# Designing a minibinder for a bacterial repeat domain-containing protein

The target is a bacterial repeat domain-containing protein from a Gemmatimonadota bacterium.

Target sequence: MQWSGGQPRSFTYIASATPDTLTVTLARAHRISYTTTLGGKITASVPTDTFVTEGTAVTLTATDTSSLRTFVGWAGDTVTKHVSITLPMTRPYSVRAVFLEPFNTAEVVAQLLTGTSALTAAQLSDLDQLGNNNGTFDLGDFLAWVEATRAPLSAQQRALLGGVTTKKGAPR

Starting binder sequence: MSDEEFLILFFEIIKENGFIPKSEYLSREERDIYDNAQQELFDVLKKLKSGEYTPEEVEIKIDELSKELKKSRKEYFERVNQ

Predicted complex (target, then binder):
């Protein structure tokens, strides 16, 4: 097969028998993979790296395990701030539950715009895992961080973002 | 322009021109399409900030990037819905 790197098809063998006949039914299945960063855990209806029959709902719940980090959202094949998600397994899913320490907004902005900040490589890697996970801190990671954390921006920037970012988790 | 004004302009443009995905459930390929378009737009706006591009050149570039994003999304959906 020359299509490596695509979404492989997997089948679950289901056998049934009638008095004089053996019938084999193949059902499509999809892989579910999930990981977490430091600071939390995932509780799920199936183990990670499991093939699940097509159409089965898989529920994943993120829970904080550290006072130094807070759940900020899911990344990967789904992007949302809901602590619990239900994935209709109509295709493979790979998702990450991301827990972050607080970041100084001015340092994150400086890193994005000038490439220089007080942020460590580990901190930049944590931000990248929330975003596109491509090995470098970039615009995609910054936008994911702003969306997930409602990072403090100027009043004008918050007003522009309010219609987009606050509808999912409006501040009290 | 200041860093704050630059970020505001960028956020206005991505919001108004459809550079933000509508769904929370995107494939990796679909997400990459949006991420690439957003990065290209960001780079265009950095050239406006530096003076390399005029506002008129930037408007042309925004329109081109928006059309390219729509084309890439259309091609993606045509492949996955076959």
């Amino acid at each position: 097969m020359q299509w490596s790197g695509g979404q492989p098809r997997s089948f679950t063998y289901i056998a049934s028998a009638t008095p004089d006949t053996l019938t084999v039914t193949l059902a499509r299945a999809h892989r579910i993979s999930y990981t977490t960063t430091l600071g939390g855990k995932i509780t799920a209806s199936v183990p990670t790296d499991t093939f699940v029959t097509e159409g089965t709902a898989v529920t994943l719940t993120a829970t904080d395990t550290s006072s130094l980090r807070t759940f900020v959202g899911w990344a990967g094949d789904t992007v949302t701030k809901h602590v619990s998600i239900t994935l209709p397994m109509t295709r493979p899913y790979s998702v990450r539950a991301v827990f972050l320490e607080p970041f100084n907004t001015a340092e994150v902005v400086a890193q994005l715009l000038t490439g220089t900040s007080a942020l460590t490589a580990a901190q930049l890697s944590d931000l990248d895992q929330l975003g596109n996970n491509n090995g470098t801190f970039d615009l995609g990671d910054f936008l994911a961080w702003v969306e997930a954390t409602r990072a403090p921006l100027s009043a004008q920037q918050r007003a522009l973002l309010g219609g987009v970012t606050t509808k999912k988790g409006a501040p009290r | 322009m200041s860093d704050e004004e630059f970020l505001i302009l960028f956020f206005e443009i991505i919001k108004e021109n459809g550079f933000i995905p509508k769904s929370e459930y995107l494939s990796r390929e679909e997400r990459d399409i949006y991420d690439n378009a957003q990065q290209e737009l960001f780079d265009v706006l950095k050239k406006l900030k530096s003076g390399e591009y005029t506002p008129e050149e930037v408007e042309i570039k925004i329109d081109e990037l928006s059309k390219e994003l729509k084309k890439s999304r259309k091609e993606y959906f045509e492949r996955v819905n076959q």

Every structure and change in binding described here is a computational prediction, not an experimental observation.

## The binder's first helix

What does K15Q do to binder Lys15, which only grazes target Gly163?

Result: The design scores about level with the parent sequence, which is kept. Gln15 makes no lasting contact, and the lysine probably had little to lose.

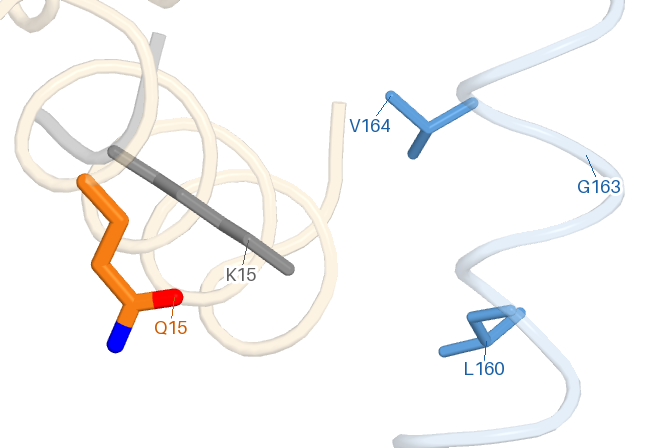
K15Q near target Leu160, Gly163 and Val164, with the old side chain gray, the new one orange and target residues blue. Each close-up shows one of several predicted models, with close polar atoms joined by dashes; the text goes by what most predictions agree on, which may be fewer bonds.

What if E4K reverses the charge of binder Glu4, which rests against target Gln157?

Result: The design is predicted to bind more weakly and is dropped. The model cannot place it reliably on the target, so contacts offer no explanation.

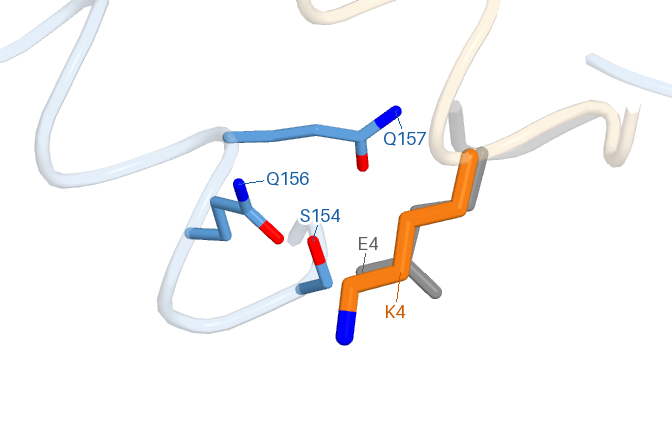
E4K, laid onto the earlier design's pose, near target Ser154, Gln156 and Gln157.

How does I8T affect binder Ile8, which lies against target Gln157 and Leu160?

Result: The substitution is computed to be favorable and enters the parent sequence. Thr8 touches both residues only lightly, and the binder settles differently. A smaller side chain with a hydroxyl may suit this partly polar spot.

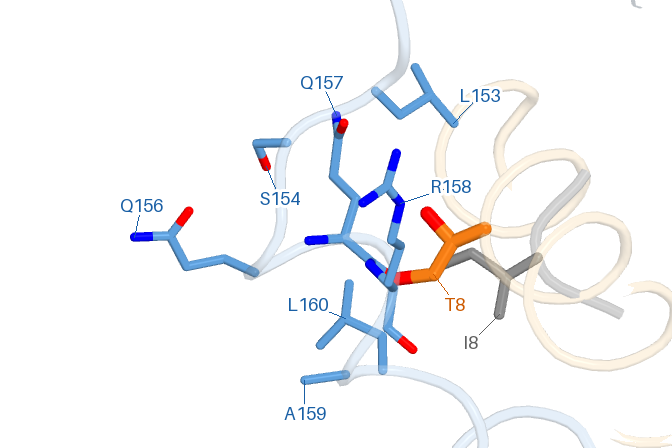
I8T beside target Gln156, Gln157 and Leu160.

## The binder's loop and the flanking helices

What comes of D3E+Y25P+R31Y? Binder Asp3 touches target Leu113, and loop residue Tyr25 touches target Thr78 and Thr80. In the second helix, Arg31 meets target Val79 and hydrogen-bonds to the Gly76 backbone.

Result: The design is predicted to bind more tightly and becomes the parent sequence. Glu3 keeps Leu113 and Pro25 keeps Thr80. Tyr31 lies against target Val79, Gly131 and Asn132, hydrogen-bonding to the backbones of Asn132 and Gly140.

Nearby, binder Glu24 gains a hydrogen bond to the target Lys81 backbone, binder Leu26 pairs its backbone with that of Val79, and binder Arg28 meets Gly76. Proline may stiffen the loop while tyrosine bridges separate target segments, but no single substitution can take the credit.

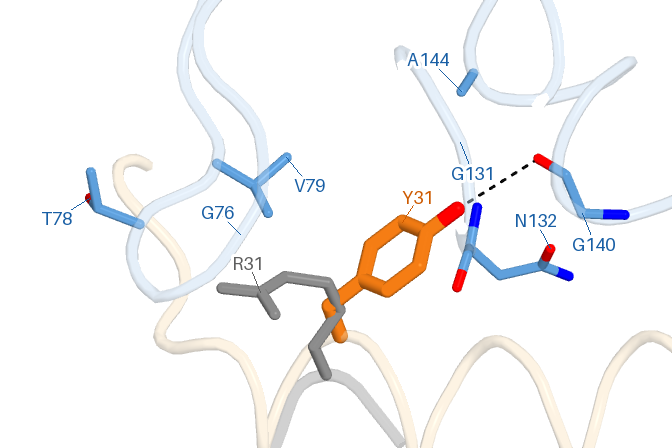
R31Y among target Gly76, Val79, Gly131, Asn132 and Gly140.

## The first and third helices

How does F6R+T8Q+K70E fare? Binder Phe6 leans on target Leu113, Thr8 now meets target Gln156 and Leu160, and Lys70 in the third helix has no regular partner on the target.

Result: The design scores far below the parent sequence and is discarded. No dependable binding arrangement emerges. Putting a charged arginine beside a leucine is a plausible cost, though the other substitutions may share the blame.

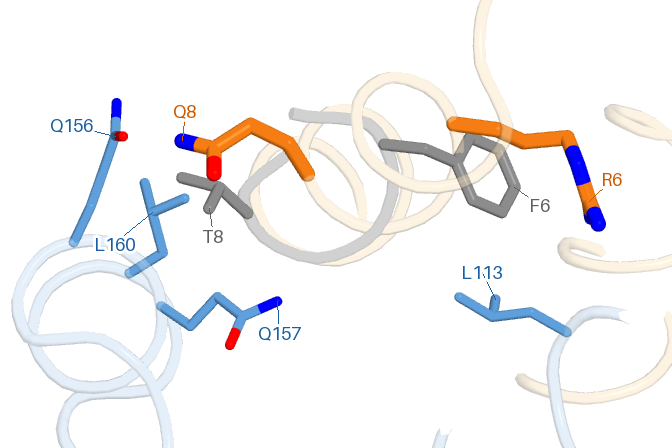
T8Q and F6R with target Leu113, Gln156, Gln157 and Leu160.

What about F11I+R73I? Binder Phe11 nestles among target Phe142, Leu143, Gln157, Leu160 and Leu161, while third-helix Arg73 makes no consistent contact.

Result: The pair is computed to be unfavorable and is not kept. Ile11 only brushes Leu143, and Ile73 stays uninvolved. The binder moves, bringing its Leu7 against Phe142 but separating its Asp35 from target Asn132 and its Gln39 from target Asp138. Isoleucine probably cannot fill the hydrophobic space that the ring occupied.

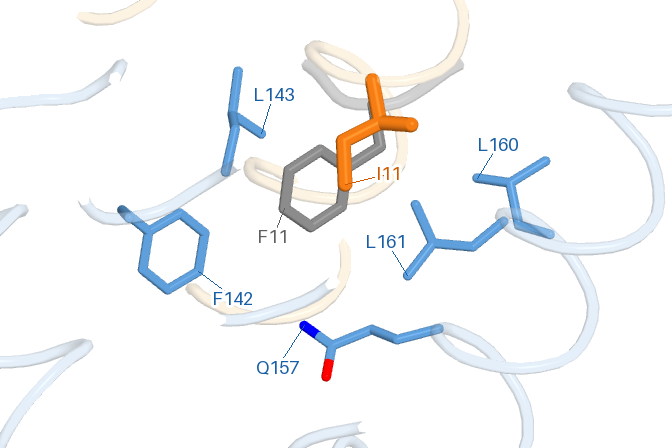
F11I with target Phe142, Leu143, Gln157, Leu160 and Leu161.

## The second helix

What happens with Q38R, where binder Gln38 sits against target Leu143?

Result: The substitution is predicted to be advantageous and is carried forward. Arg38 keeps the Leu143 contact. Elsewhere, binder Arg28 loses a salt bridge to target Asp77, and binder Tyr31 lets go of Gly131 and Asn132. These changes do not explain the gain, but arginine's long chain may cover the leucine while bringing positive charge toward target Glu147.

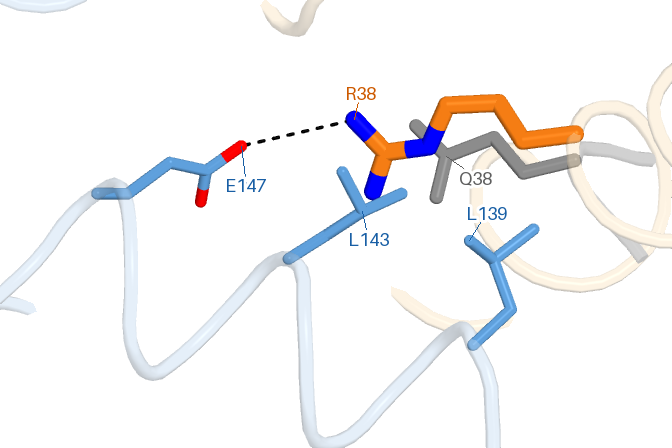
Q38R near target Leu139, Leu143 and Glu147.

## Around the target's Val79 loop

Binder Leu26 shares a backbone hydrogen bond with target Val79. What does L26R do there?

Result: The design is predicted to bind more weakly, so Leu26 stays. Arg26 has no steady partner. Binder Glu3 gains target Val109 and binder Gln39 bonds to the Leu139 backbone, but binder Leu7, Thr8 and Phe10 lose target Leu113, Gln157 and Leu143, respectively. Arginine has the same backbone groups, so leucine's side chain may help position the loop for pairing.

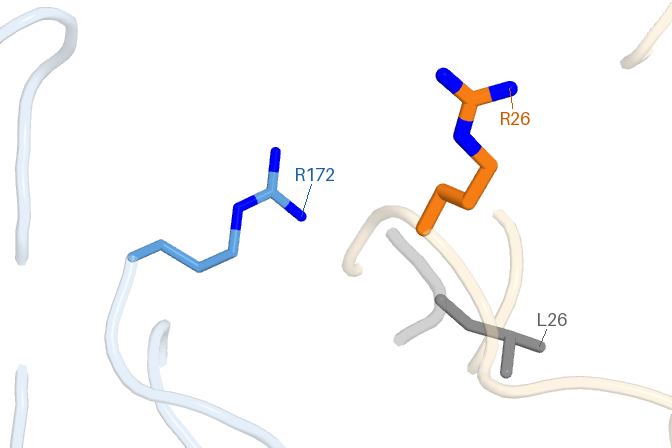
L26R, with the old binder laid onto the new pose, near target Arg172.

And K22D+L26R, which combines that substitution at the Val79 pairing with a charge reversal at binder Lys22, a loop residue with no regular target contact?

Result: This design scores far below the parent sequence and is set aside. Asp22 skims target Lys168, and the Val79 pairing is again absent. The binder repositions, gaining the Gln39 bond to Leu139, while its Phe10 leaves Leu143 and its Glu24 leaves Thr80. The larger drop suggests that K22D adds a cost, at least alongside L26R.

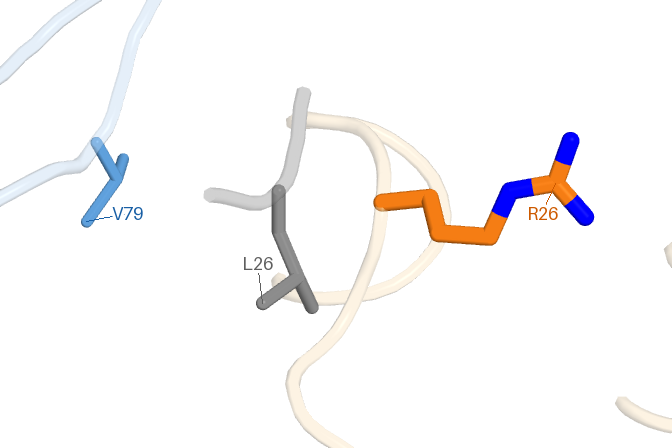
L26R beside target Val79.

What follows from T8I+L26K? Binder Thr8 currently touches target Gln156 and hydrogen-bonds to Gln157, while Leu26 pairs with Val79.

Result: The combination is predicted to be very damaging and is rejected. Ile8 contacts Gln156 and Leu160 but has no hydroxyl for Gln157, and Lys26 loses Val79. As the binder shifts, its Gln39 again finds Leu139, but its Phe10, Lys15 and Glu24 give up links to Leu143, Leu160 and Thr80, respectively. Both substitutions probably hurt, given the earlier preference for threonine and the behavior of Arg26.

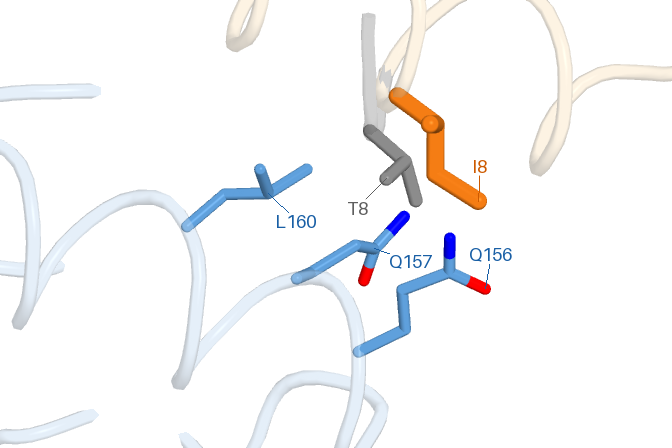
T8I with target Gln156, Gln157 and Leu160.

## The hydrophobic face of the first helix

How does F6L+I14F compare? Binder Phe6 rests on target Leu113, and Ile14 makes glancing contact with target Leu161.

Result: The design is predicted to bind much more weakly, and the parent sequence stands. Leu6 hardly reaches Leu113, while Phe14 meets target Leu143. Lost coverage of Leu113 or crowding by the new ring could be responsible, and this design cannot separate them.

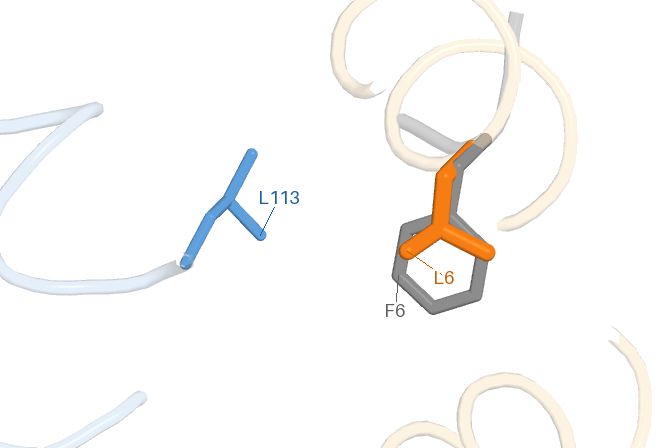
F6L next to target Leu113.

## Along the second helix

What is the effect of R28Q? Binder Arg28 hydrogen-bonds to the backbones of target Gly76 and Gly131, and lies against Asp77, with which it also shares a backbone hydrogen bond.

Result: The substitution is computed to be strongly unfavorable and is not adopted. Gln28 has only faint contact with Gly76, Asp77 and Asn132. The binder slips, its Leu7 losing Leu113 and its Glu24 losing Thr80. Arginine's reach and multiple hydrogen-bond donors likely tie together target loops that the shorter, neutral glutamine cannot span.

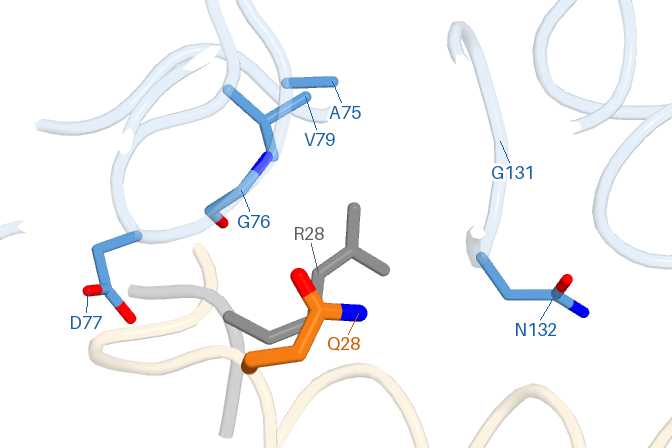
R28Q near target Gly76, Asp77, Gly131 and Asn132.

What does L41V+F42W bring? Binder Leu41 has no persistent target contact, whereas Phe42 sits against target Leu112, Leu113 and Leu139.

Result: The design scores above the parent sequence and replaces it. Val41 stays out of the interface, and Trp42 meets the same leucines. The larger ring plausibly covers this hydrophobic patch more fully, although an indirect contribution from Val41 cannot be excluded.

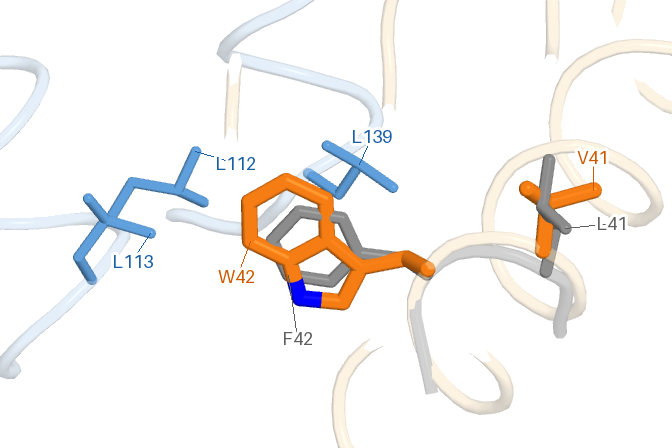
F42W and L41V with target Leu112, Leu113 and Leu139.

Binder Asp35 just brushes target Gly140. What if D35N removes its charge?

Result: The design is predicted to bind more weakly, so Asp35 remains. Asn35 lightly touches Gly140 and Leu143, which does not account for the decline. The negative charge may help organize neighboring binder residues such as Arg38.

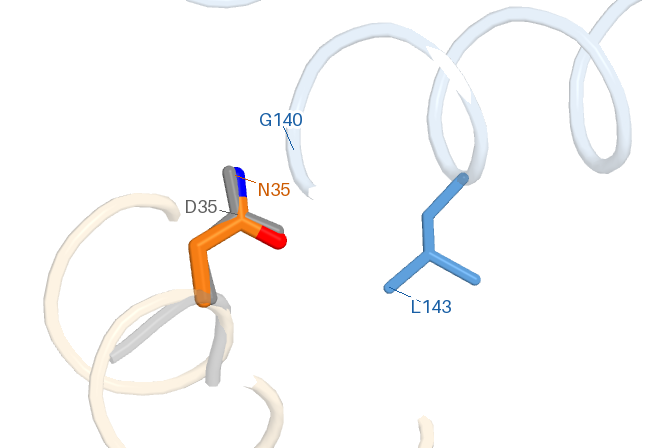
D35N near target Gly140 and Leu143.

## The ends of the first helix

What does K15R change, now that binder Lys15 lies against target Leu160 and Gly163 and hydrogen-bonds to Thr165?

Result: The substitution is predicted to be tolerated, with no clear gain, and the parent sequence is retained. Arg15 touches Leu160 and hydrogen-bonds to its backbone, apparently trading one modest interaction for another.

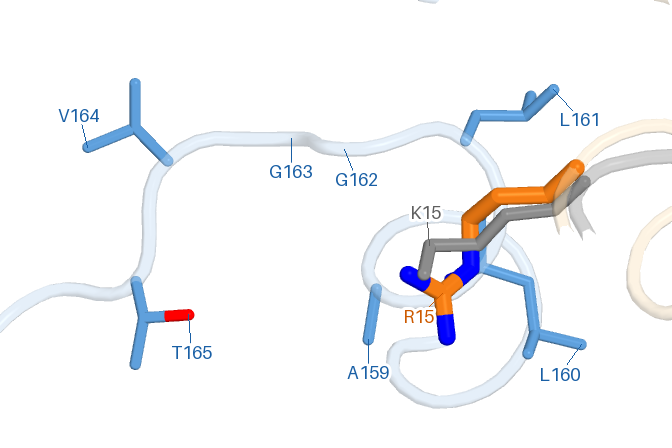
K15R near target Leu160, Gly163 and Thr165.

How about E3D+K15R, which makes the same replacement beside Leu160, Gly163 and Thr165 and also shortens binder Glu3, a neighbor of target Leu113?

Result: The design scores about the same as the parent sequence and does not replace it. Asp3 still touches Leu113, while Arg15 has no lasting contact this time. Neither the acid's length at position 3 nor the contacts of position 15 seem to matter much.

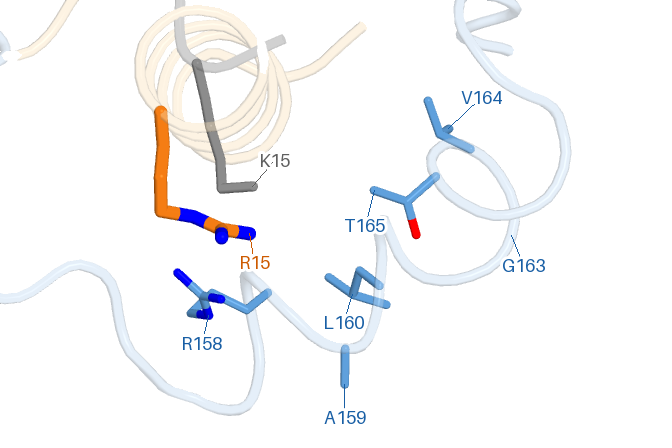
K15R with target Leu160, Gly163, Val164 and Thr165.

## What this target wants from a binder

The best design carries D3E+I8T+Y25P+R31Y+Q38R+L41V+F42W. It is predicted to bind far more tightly than the starting binder, with a confidently modelled interface.

Final binder sequence: MSEEEFLTLFFEIIKENGFIPKSEPLSREEYDIYDNARQEVWDVLKKLKSGEYTPEEVEIKIDELSKELKKSRKEYFERVNQ

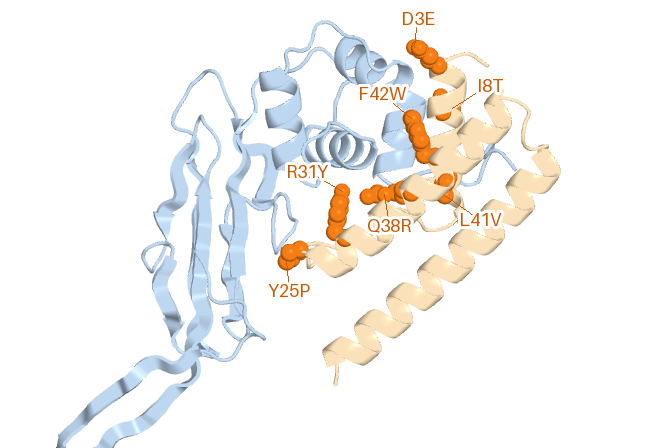
The whole final complex, with the target pale blue, the binder pale orange and side chains that differ from the start as orange spheres.

The predictions favor large hydrophobic side chains against the target's leucine-rich helices. Binder Trp42 covers Leu112, Leu113 and Leu139, Phe10 meets Leu139 and Leu143, and Phe11 reaches Leu153, Leu160 and Leu161. Binder Leu7 adds contacts with Val109 and Leu113. Designs that replace Phe6 or Phe11 score lower, though each also carries other substitutions.

Beside these contacts, the predictions favor well-placed polar groups. Binder Thr8 hydrogen-bonds to target Gln157. Binder Arg38 lies on Leu143 and forms a salt bridge with Glu147, which also takes a hydrogen bond from binder Tyr31.

Along the target's loop from Gly76 to His82, they favor arginine at binder position 28 for Gly76 and Asp77, and leucine at 26 to preserve the backbone pairing with Val79. Binder Pro25 rests on Thr80, and binder Glu24 hydrogen-bonds to Thr80 and forms a salt bridge with Lys81.

Binder position 15 accepts lysine, arginine or glutamine, and position 3 appears to accept either acid. The predictions argue against positive charge at positions 4 and 26, glutamine in place of Arg28, and asparagine in place of Asp35.